# Substitutions in a minibinder against single-stranded DNA-binding protein

The starting design is an 84-residue, three-helix minibinder that sits across the strands and adjoining loops of single-stranded DNA-binding protein from Pseudomonadota. All structures and binding outcomes here are computed; none is measured.

Target sequence: MNIFIFTGNLGRDSEVRHLPNGTTVCGFSVAVTSGYGDKKKTSWVRCGLFGKRAEGQLPQYLIKGQKVAISGELTLDEWEKDGQKHSALKVNVDSLDLIGDKKPDEAPSQQQQAPQQQDQSNGFDSYDDDIPFN

Starting binder sequence: HHSSPEDEALLARLVAEYRREYDRLLRYFDGDFEKALNPLEALVFENVTRAREEDGDERLADLYWRAFSRVEDMAYREAARRAQ

Predicted structure:
Amino acid sequence: MNIFIFTGNLGRDSEVRHLPNGTTVCGFSVAVTSGYGDKKKTSWVRCGLFGKRAEGQLPQYLIKGQKVAISGELTLDEWEKDGQKHSALKVNVDSLDLIGDKKPDEAPSQQQQAPQQQDQSNGFDSYDDDIPFN
Amino acid sequence: HHSSPEDEALLARLVAEYRREYDRLLRYFDGDFEKALNPLEALVFENVTRAREEDGDERLADLYWRAFSRVEDMAYREAARRAQ
């Protein structure tokens, strides 16, 4: 059994890419902070979300600063450089929950100013009431 | 006016540096590009953390991330070409 569970915040916006076999991958990095005061430490975990979960709406919410709760499979990649051993952590995401300051039923599109940006989209100045939209 | 020439020059140098390291890691992992990217991002974490925590320089931290993102995009494109 390989299950690693943690919470943290994205260090930057996630990136959606495609593997050579066509599989969609959403890659992102999570800052995991532990301790208090001068004992506070931050660790980085590279995460990958694959397939259908990466193809849905979830990646558009995986932006810089977003808090997440993740469970998945932990992998340690090891290599050697100049006689020294190095390692990097990676998690293949099985489950991901968005953790926010607001309830999910307050979807960002209703309460944020984002709808006003969309109202200024390409056609408003160019489309008079005399021009029908079919 | 929006793109600083200094930032673009630094970004280009960082991309070149990260590209060289990626190519070394790719050889180390026998062409497994996904494994090669993990150590490169770990290096970027060190640079980002130092920029933010020691220097208070969010702009530099973002340049490190942008440079990694470009190399990662290139790695996926190259992997796709090898698979055809």
């Amino acid at each position: 059994m390989n299950i690693f569970i943690f919470t943290g915040n994205l260090g930057r916006d996630s990136e959606v890419r495609h593997l050579p076999n066509g599989t969609t991958v959403c890659g992102f990095s999570v800052a995991v902070t532990s301790g208090y005061g001068d004992k506070k430490k931050t660790s980085w975990v590279r995460c990958g979300l694959f397939g259908k979960r990466a193809e849905g709406q979830l990646p558009q919410y995986l932006i810089k600063g977003q808090k997440v709760a993740i469970s998945g499979e932990l992998t340690l990649d090891e290599w050697e450089k100049d006689g020294q051993k190095h390692s990097a952590l990676k998690v293949n995401v099985d489950s991901l929950d968005l953790i926010g300051d607001k309830k999910p039923d307050e979807a960002p599109s209703q309460q944020q100013q984002a709808p006003q940006q969309q109202d200024q989209s390409n056609g408003f100045d160019s489309y008079d009431d005399d021009i029908p939209f079919n | 006016h929006h793109s600083s020439p200094e930032d673009e020059a630094l970004l280009a140098r960082l991309v070149a540096e990260y590209r060289r390291e990626y190519d070394r890691l790719l050889r180390y992992f026998d062409g497994d590009f996904e494994k090669a990217l993990n150590p490169l991002e770990a290096l970027v974490f060190e640079n980002v953390t130092r920029a933010r925590e020691e220097d208070g320089d969010e702009r530099l931290a973002d340049l490190y991330w942008r440079a990694f993102s470009r190399v990662e995009d290139m790695a996926y494109r190259e992997a796709a070409r090898r698979a055809q």

Binder helix 1 rests against target W79 and K81. Helix 2 crosses target S29, W44, R46 and D77, while helix 3 meets target R12, R17 and K64. All substitutions are in the binder, and residues belong to it unless marked as the target's.

## 1. Position 45

With F to H at position 45, the design ranks far higher than the start. H45 keeps the ring packing against target S29 and W44 and adds a hydrogen bond to that serine, suggesting that a polar ring suits this partly polar site. W65 also gains a hydrogen bond to the target G11 backbone. This design becomes the parent, the basis for further substitution and comparison.

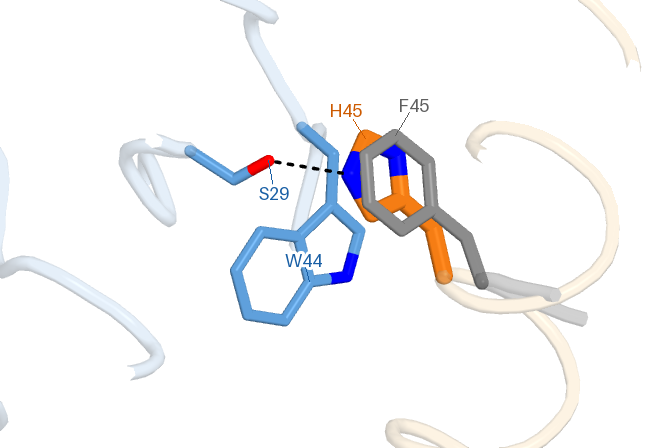
F (gray) to H (orange) at position 45, with target S29 and W44 in blue. Here and below, any dashes link polar atoms that lie close in one sampled model; only those that persist from model to model count as bonds in the text.

## 2. Positions 24 and 65

R to E at position 24 with W to F at position 65 greatly underperforms the parent in silico. In the parent, R24 lies near the like-charged target K81, and W65 contacts target G11, R12, S29 and W44. The variant cannot be placed reliably, so its contacts are unknown.

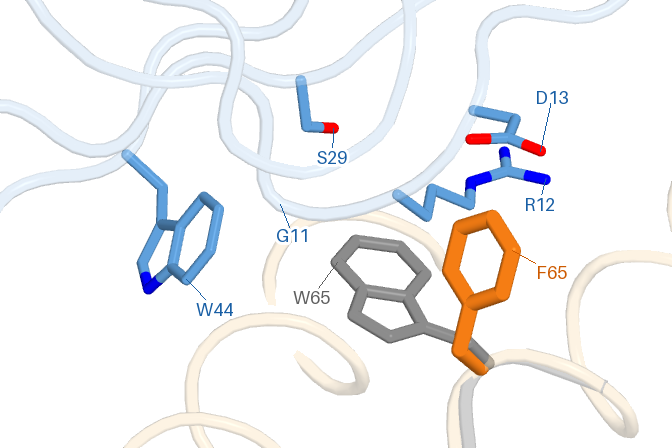
W to F at position 65, overlaid on the parent's pose near target G11, R12, S29 and W44.

## 3. Positions 35 and 58

Combining K to I at position 35 with E to D at position 58 ranks far lower. K35 has no persistent target contact in the parent, while E58 pairs with target K64. The shorter aspartate might miss that lysine, but no dependable pose supports an explanation.

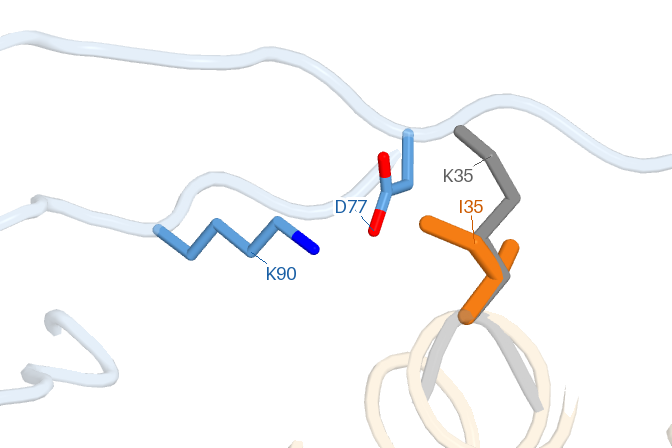
K to I at position 35, overlaid on the parent's pose near target D77 and K90.

## 4. Position 65

On its own, W to F at position 65 ranks far below the parent. Phenylalanine still touches target G11, R12 and W44, but loses target S29 and, lacking the indole NH, the backbone hydrogen bond. The binder shifts and Y28 leaves target W79, suggesting that tryptophan helps seat this parent.

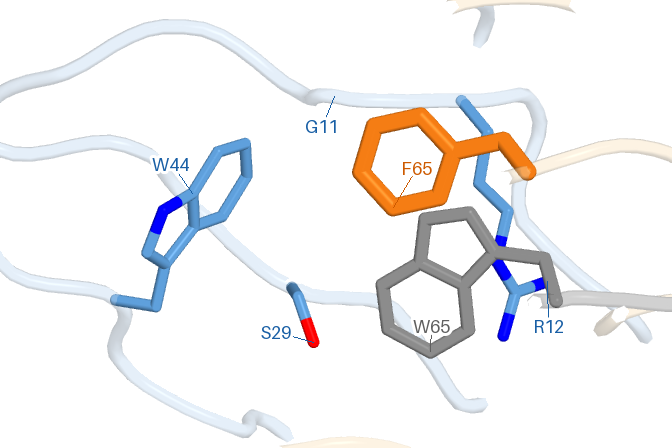
W to F at position 65, beside target G11, R12, S29 and W44.

## 5. Positions 73 and 76

D to Y at position 73 and Y to E at position 76 together underperform by a wide margin in silico. They remove an acid paired with target R17 and a ring lying against target R17 and H18. Either loss could matter, and the new pose is uncertain.

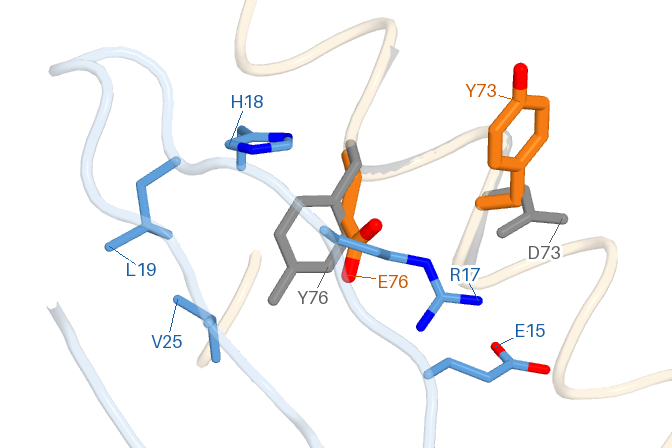
D to Y at position 73 and Y to E at position 76, overlaid on the parent's pose near target E15, R17 and H18.

## 6. Positions 21 and 38

The design carrying E to R at position 21 and N to Q at position 38 ranks far lower. E21's salt bridge to target K81 and N38's hydrogen bond to target D77 disappear. In a shifted pose, R21 meets target I131 and F133, and Q38 meets target A88. Charge reversal and the longer amide may both contribute.

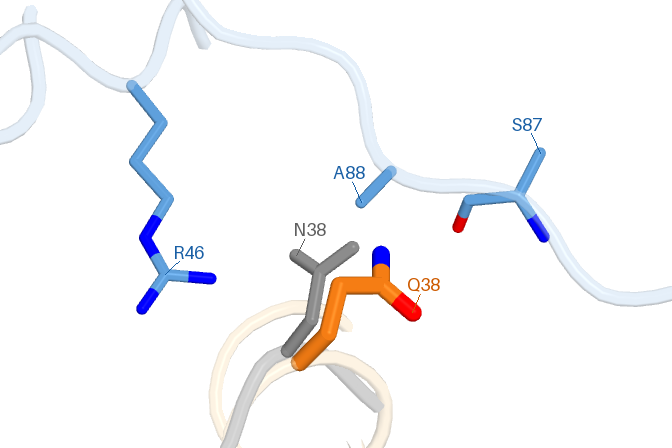
N to Q at position 38 near target R46, S87 and A88, with the parent overlaid on the new pose.

## 7. Positions 41 and 73

E to D at position 41 plus D to A at position 73 also ranks far lower. D41 keeps the salt bridge to target R46 but loses the hydrogen bond to target S29, perhaps for lack of reach. A73 cannot form a salt bridge with target R17, and the binder moves.

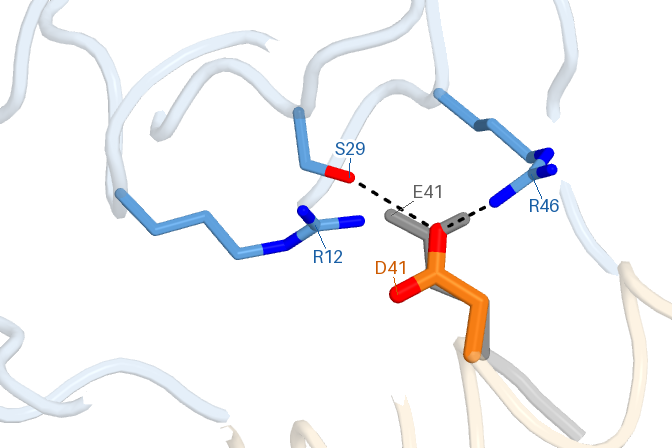
E to D at position 41, beside target R12, S29 and R46.

## 8. Positions 41 and 72

With E to Q at position 41 and E to Y at position 72, the design underperforms heavily in silico. The parent's E41 pairs with target R46, and its E72 with target R12, R17 and R46. No reliable pose emerges, plausibly because this arginine cluster loses both acidic partners.

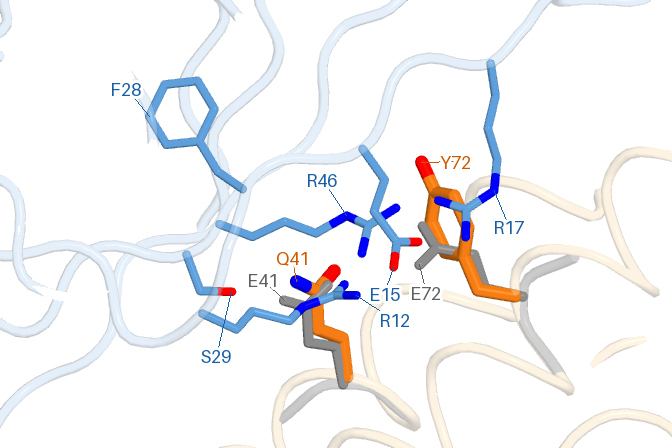
E to Q at position 41 and E to Y at position 72, overlaid on the parent's pose near target R12, R17 and R46.

## 9. Positions 52 and 65

R to Q at position 52 with W to F at position 65 outperforms the parent in silico. R52 bonds to the target G11 backbone but lies near the positive target K64; neutral Q52 only grazes target W44. F65 again loses target S29 and the backbone bond. Since only Q52 distinguishes this from design 4, it accounts for the recovery, possibly by relieving repulsion. Both substitutions carry forward.

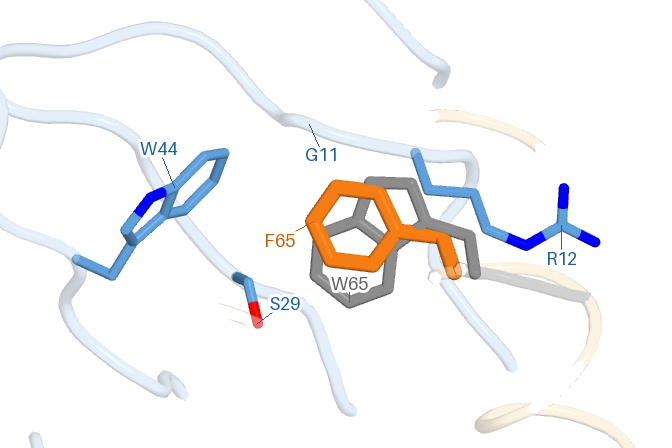
W to F at position 65, with target G11, R12, S29 and W44.

## 10. Positions 39 and 65

Pairing P to A at position 39 with F to W at position 65 ranks higher than the new parent. A39, like proline, contacts target W79, which L25 and Y28 now also meet. W65 regains target S29 while leaving target G11. Alanine may suit the helix and the larger ring may fill its site better. This design becomes the parent.

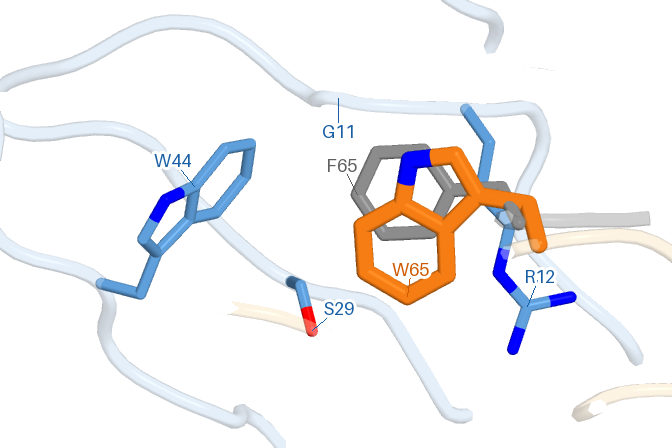
F to W at position 65, beside target G11, R12, S29 and W44.

## 11. Positions 28 and 73

Y to T at position 28 with D to P at position 73 ranks far lower. Threonine scarcely reaches target W79 and loses tyrosine's hydrogen bond to the target E80 backbone. Proline touches target R17 without a salt bridge and may also distort helix 3.

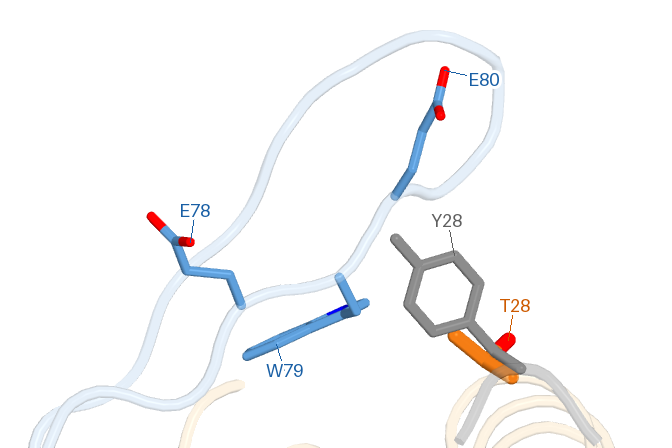
Y to T at position 28, beside target E78, W79 and E80.

## 12. Position 73

The single substitution D to S at position 73 underperforms in silico. A hydrogen bond replaces the salt bridge to target R17. Although aspartate lies near the like-charged target E15, its attraction to the arginine appears to outweigh that cost.

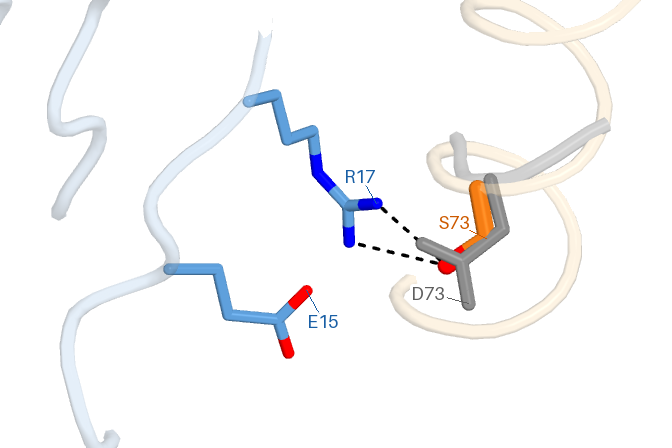
D to S at position 73, beside target E15 and R17.

## 13. Position 65

In the current parent, W to F at position 65 ranks lower. The smaller ring keeps target R12 and W44 and gains target G11, but both it and H45 lose packing against target S29. The parent's W65 has no backbone hydrogen bond here, so fuller packing may explain the preference for tryptophan.

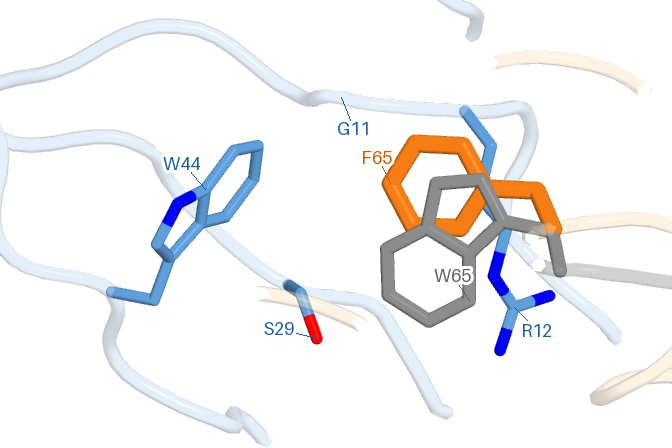
W to F at position 65, among target G11, R12, S29 and W44.

## 14. Positions 28 and 69

Together, Y to E at position 28 and S to D at position 69 greatly underperform in silico. E28 loses tyrosine's contacts with target W79 and E80. D69 gains a salt bridge to target R12, but puts negative charge beside target E15, formerly a hydrogen-bond partner. Either substitution could be responsible.

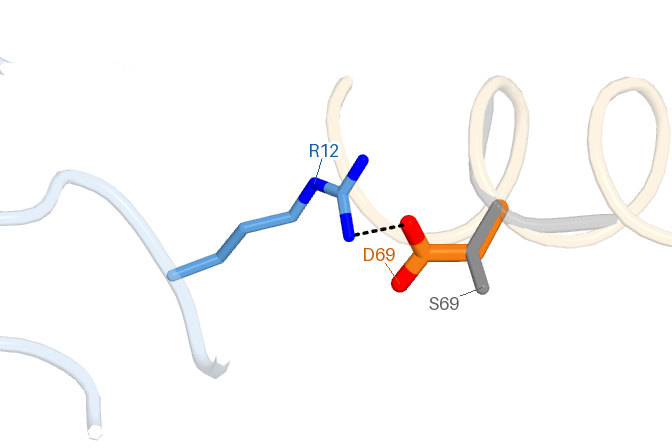
S to D at position 69 near target R12, with the parent overlaid on the new pose.

## 15. Positions 76 and 79

Y to M at position 76 plus A to I at position 79 ranks far below the parent. Tyrosine spans target R17, H18 and L19, whereas methionine reaches only the arginine. Position 79 just brushes target P20 before and after. Losing the broad ring is a plausible cause, though it is not isolated.

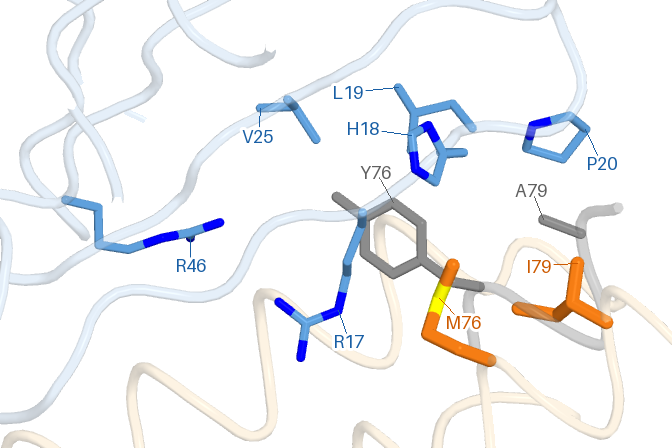
Y to M at position 76 and A to I at position 79, beside target R17, H18, L19 and P20.

## 16. Position 38

With N to F at position 38, the design ranks far lower. The ring lies against target R46 and K90 but cannot hydrogen-bond to target D77, and the pose changes. Consistent with design 6, this site seems to favor a short polar side chain.

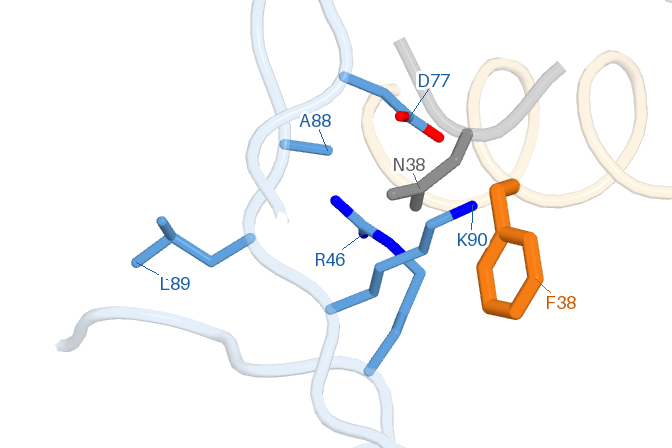
N to F at position 38, beside target R46, D77 and K90.

## 17. Positions 33 and 76

F to L at position 33 with Y to F at position 76 underperforms markedly in silico, ranking far below the parent. L33 loses target P20, and F76 retains only target R17. The binder shifts, drawing L25 and Y28 off target W79. Even conservative substitutions, taken together, appear to unsettle distant contacts.

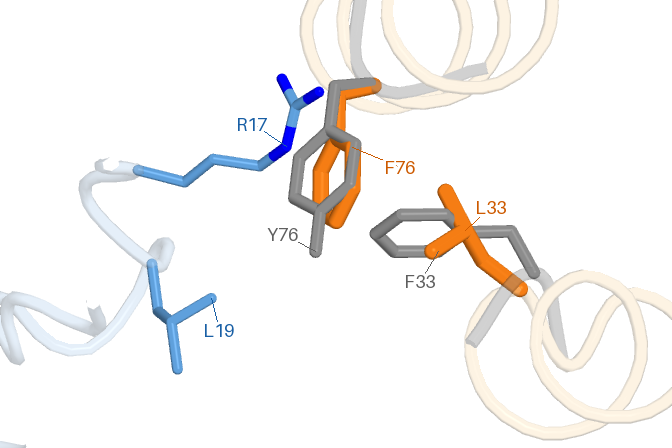
F to L at position 33 and Y to F at position 76 near target R17 and L19, with the parent overlaid on the new pose.

## 18. Positions 29 and 79

The design with F to E at position 29 and A to M at position 79 ranks far lower. E29 hardly meets target W79, and M79 loses alanine's marginal contact with target P20. Charge probably suits the tryptophan surface poorly, although the two effects are not separated.

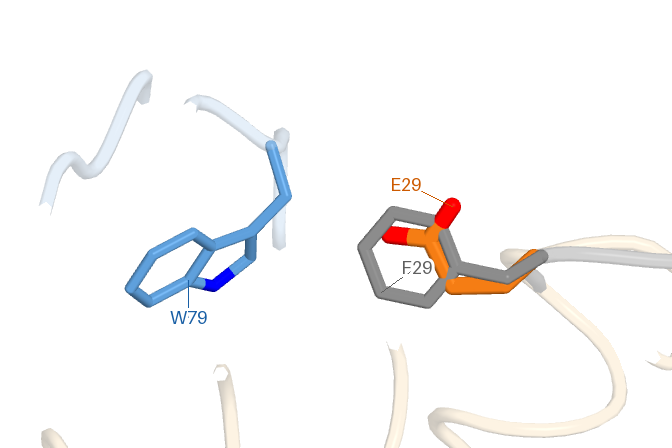
F to E at position 29 near target W79, with the parent overlaid on the new pose.

## Final design and target preferences

Design 10 is the best overall, ranking far above the start with a confidently predicted interface. It carries P to A at position 39, F to H at position 45 and R to Q at position 52, with W65 restored.

Final binder sequence: HHSSPEDEALLARLVAEYRREYDRLLRYFDGDFEKALNALEALVHENVTRAQEEDGDERLADLYWRAFSRVEDMAYREAARRAQ

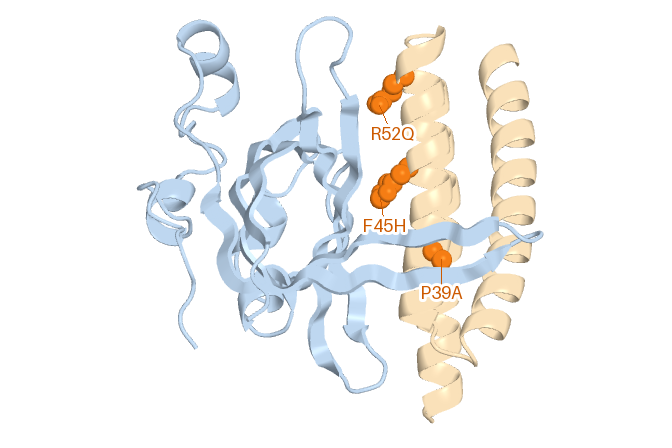
The final complex, with the target pale blue, the binder pale orange and side chains that differ from the start as orange spheres.

The predictions favor hydrophobic cover for target W79 from L25, Y28, F29 and A39, and the aromatic F33 and Y76 along target R17 to P20. They also favor acids at 41, 72 and 73 facing the target's arginines. Much of this evidence comes from paired substitutions.

The isolated preferences are a short amide at 38 for target D77, a polar ring at 45 and tryptophan at 65 for target S29 and W44, and aspartate over serine at 73. Glutamine is preferred to arginine at 52, at least alongside F65. The predictions disfavor bulk at 38, smaller or charged replacements for the aromatics at 28, 29, 33 and 76, and removal of the acids that meet the arginine cluster.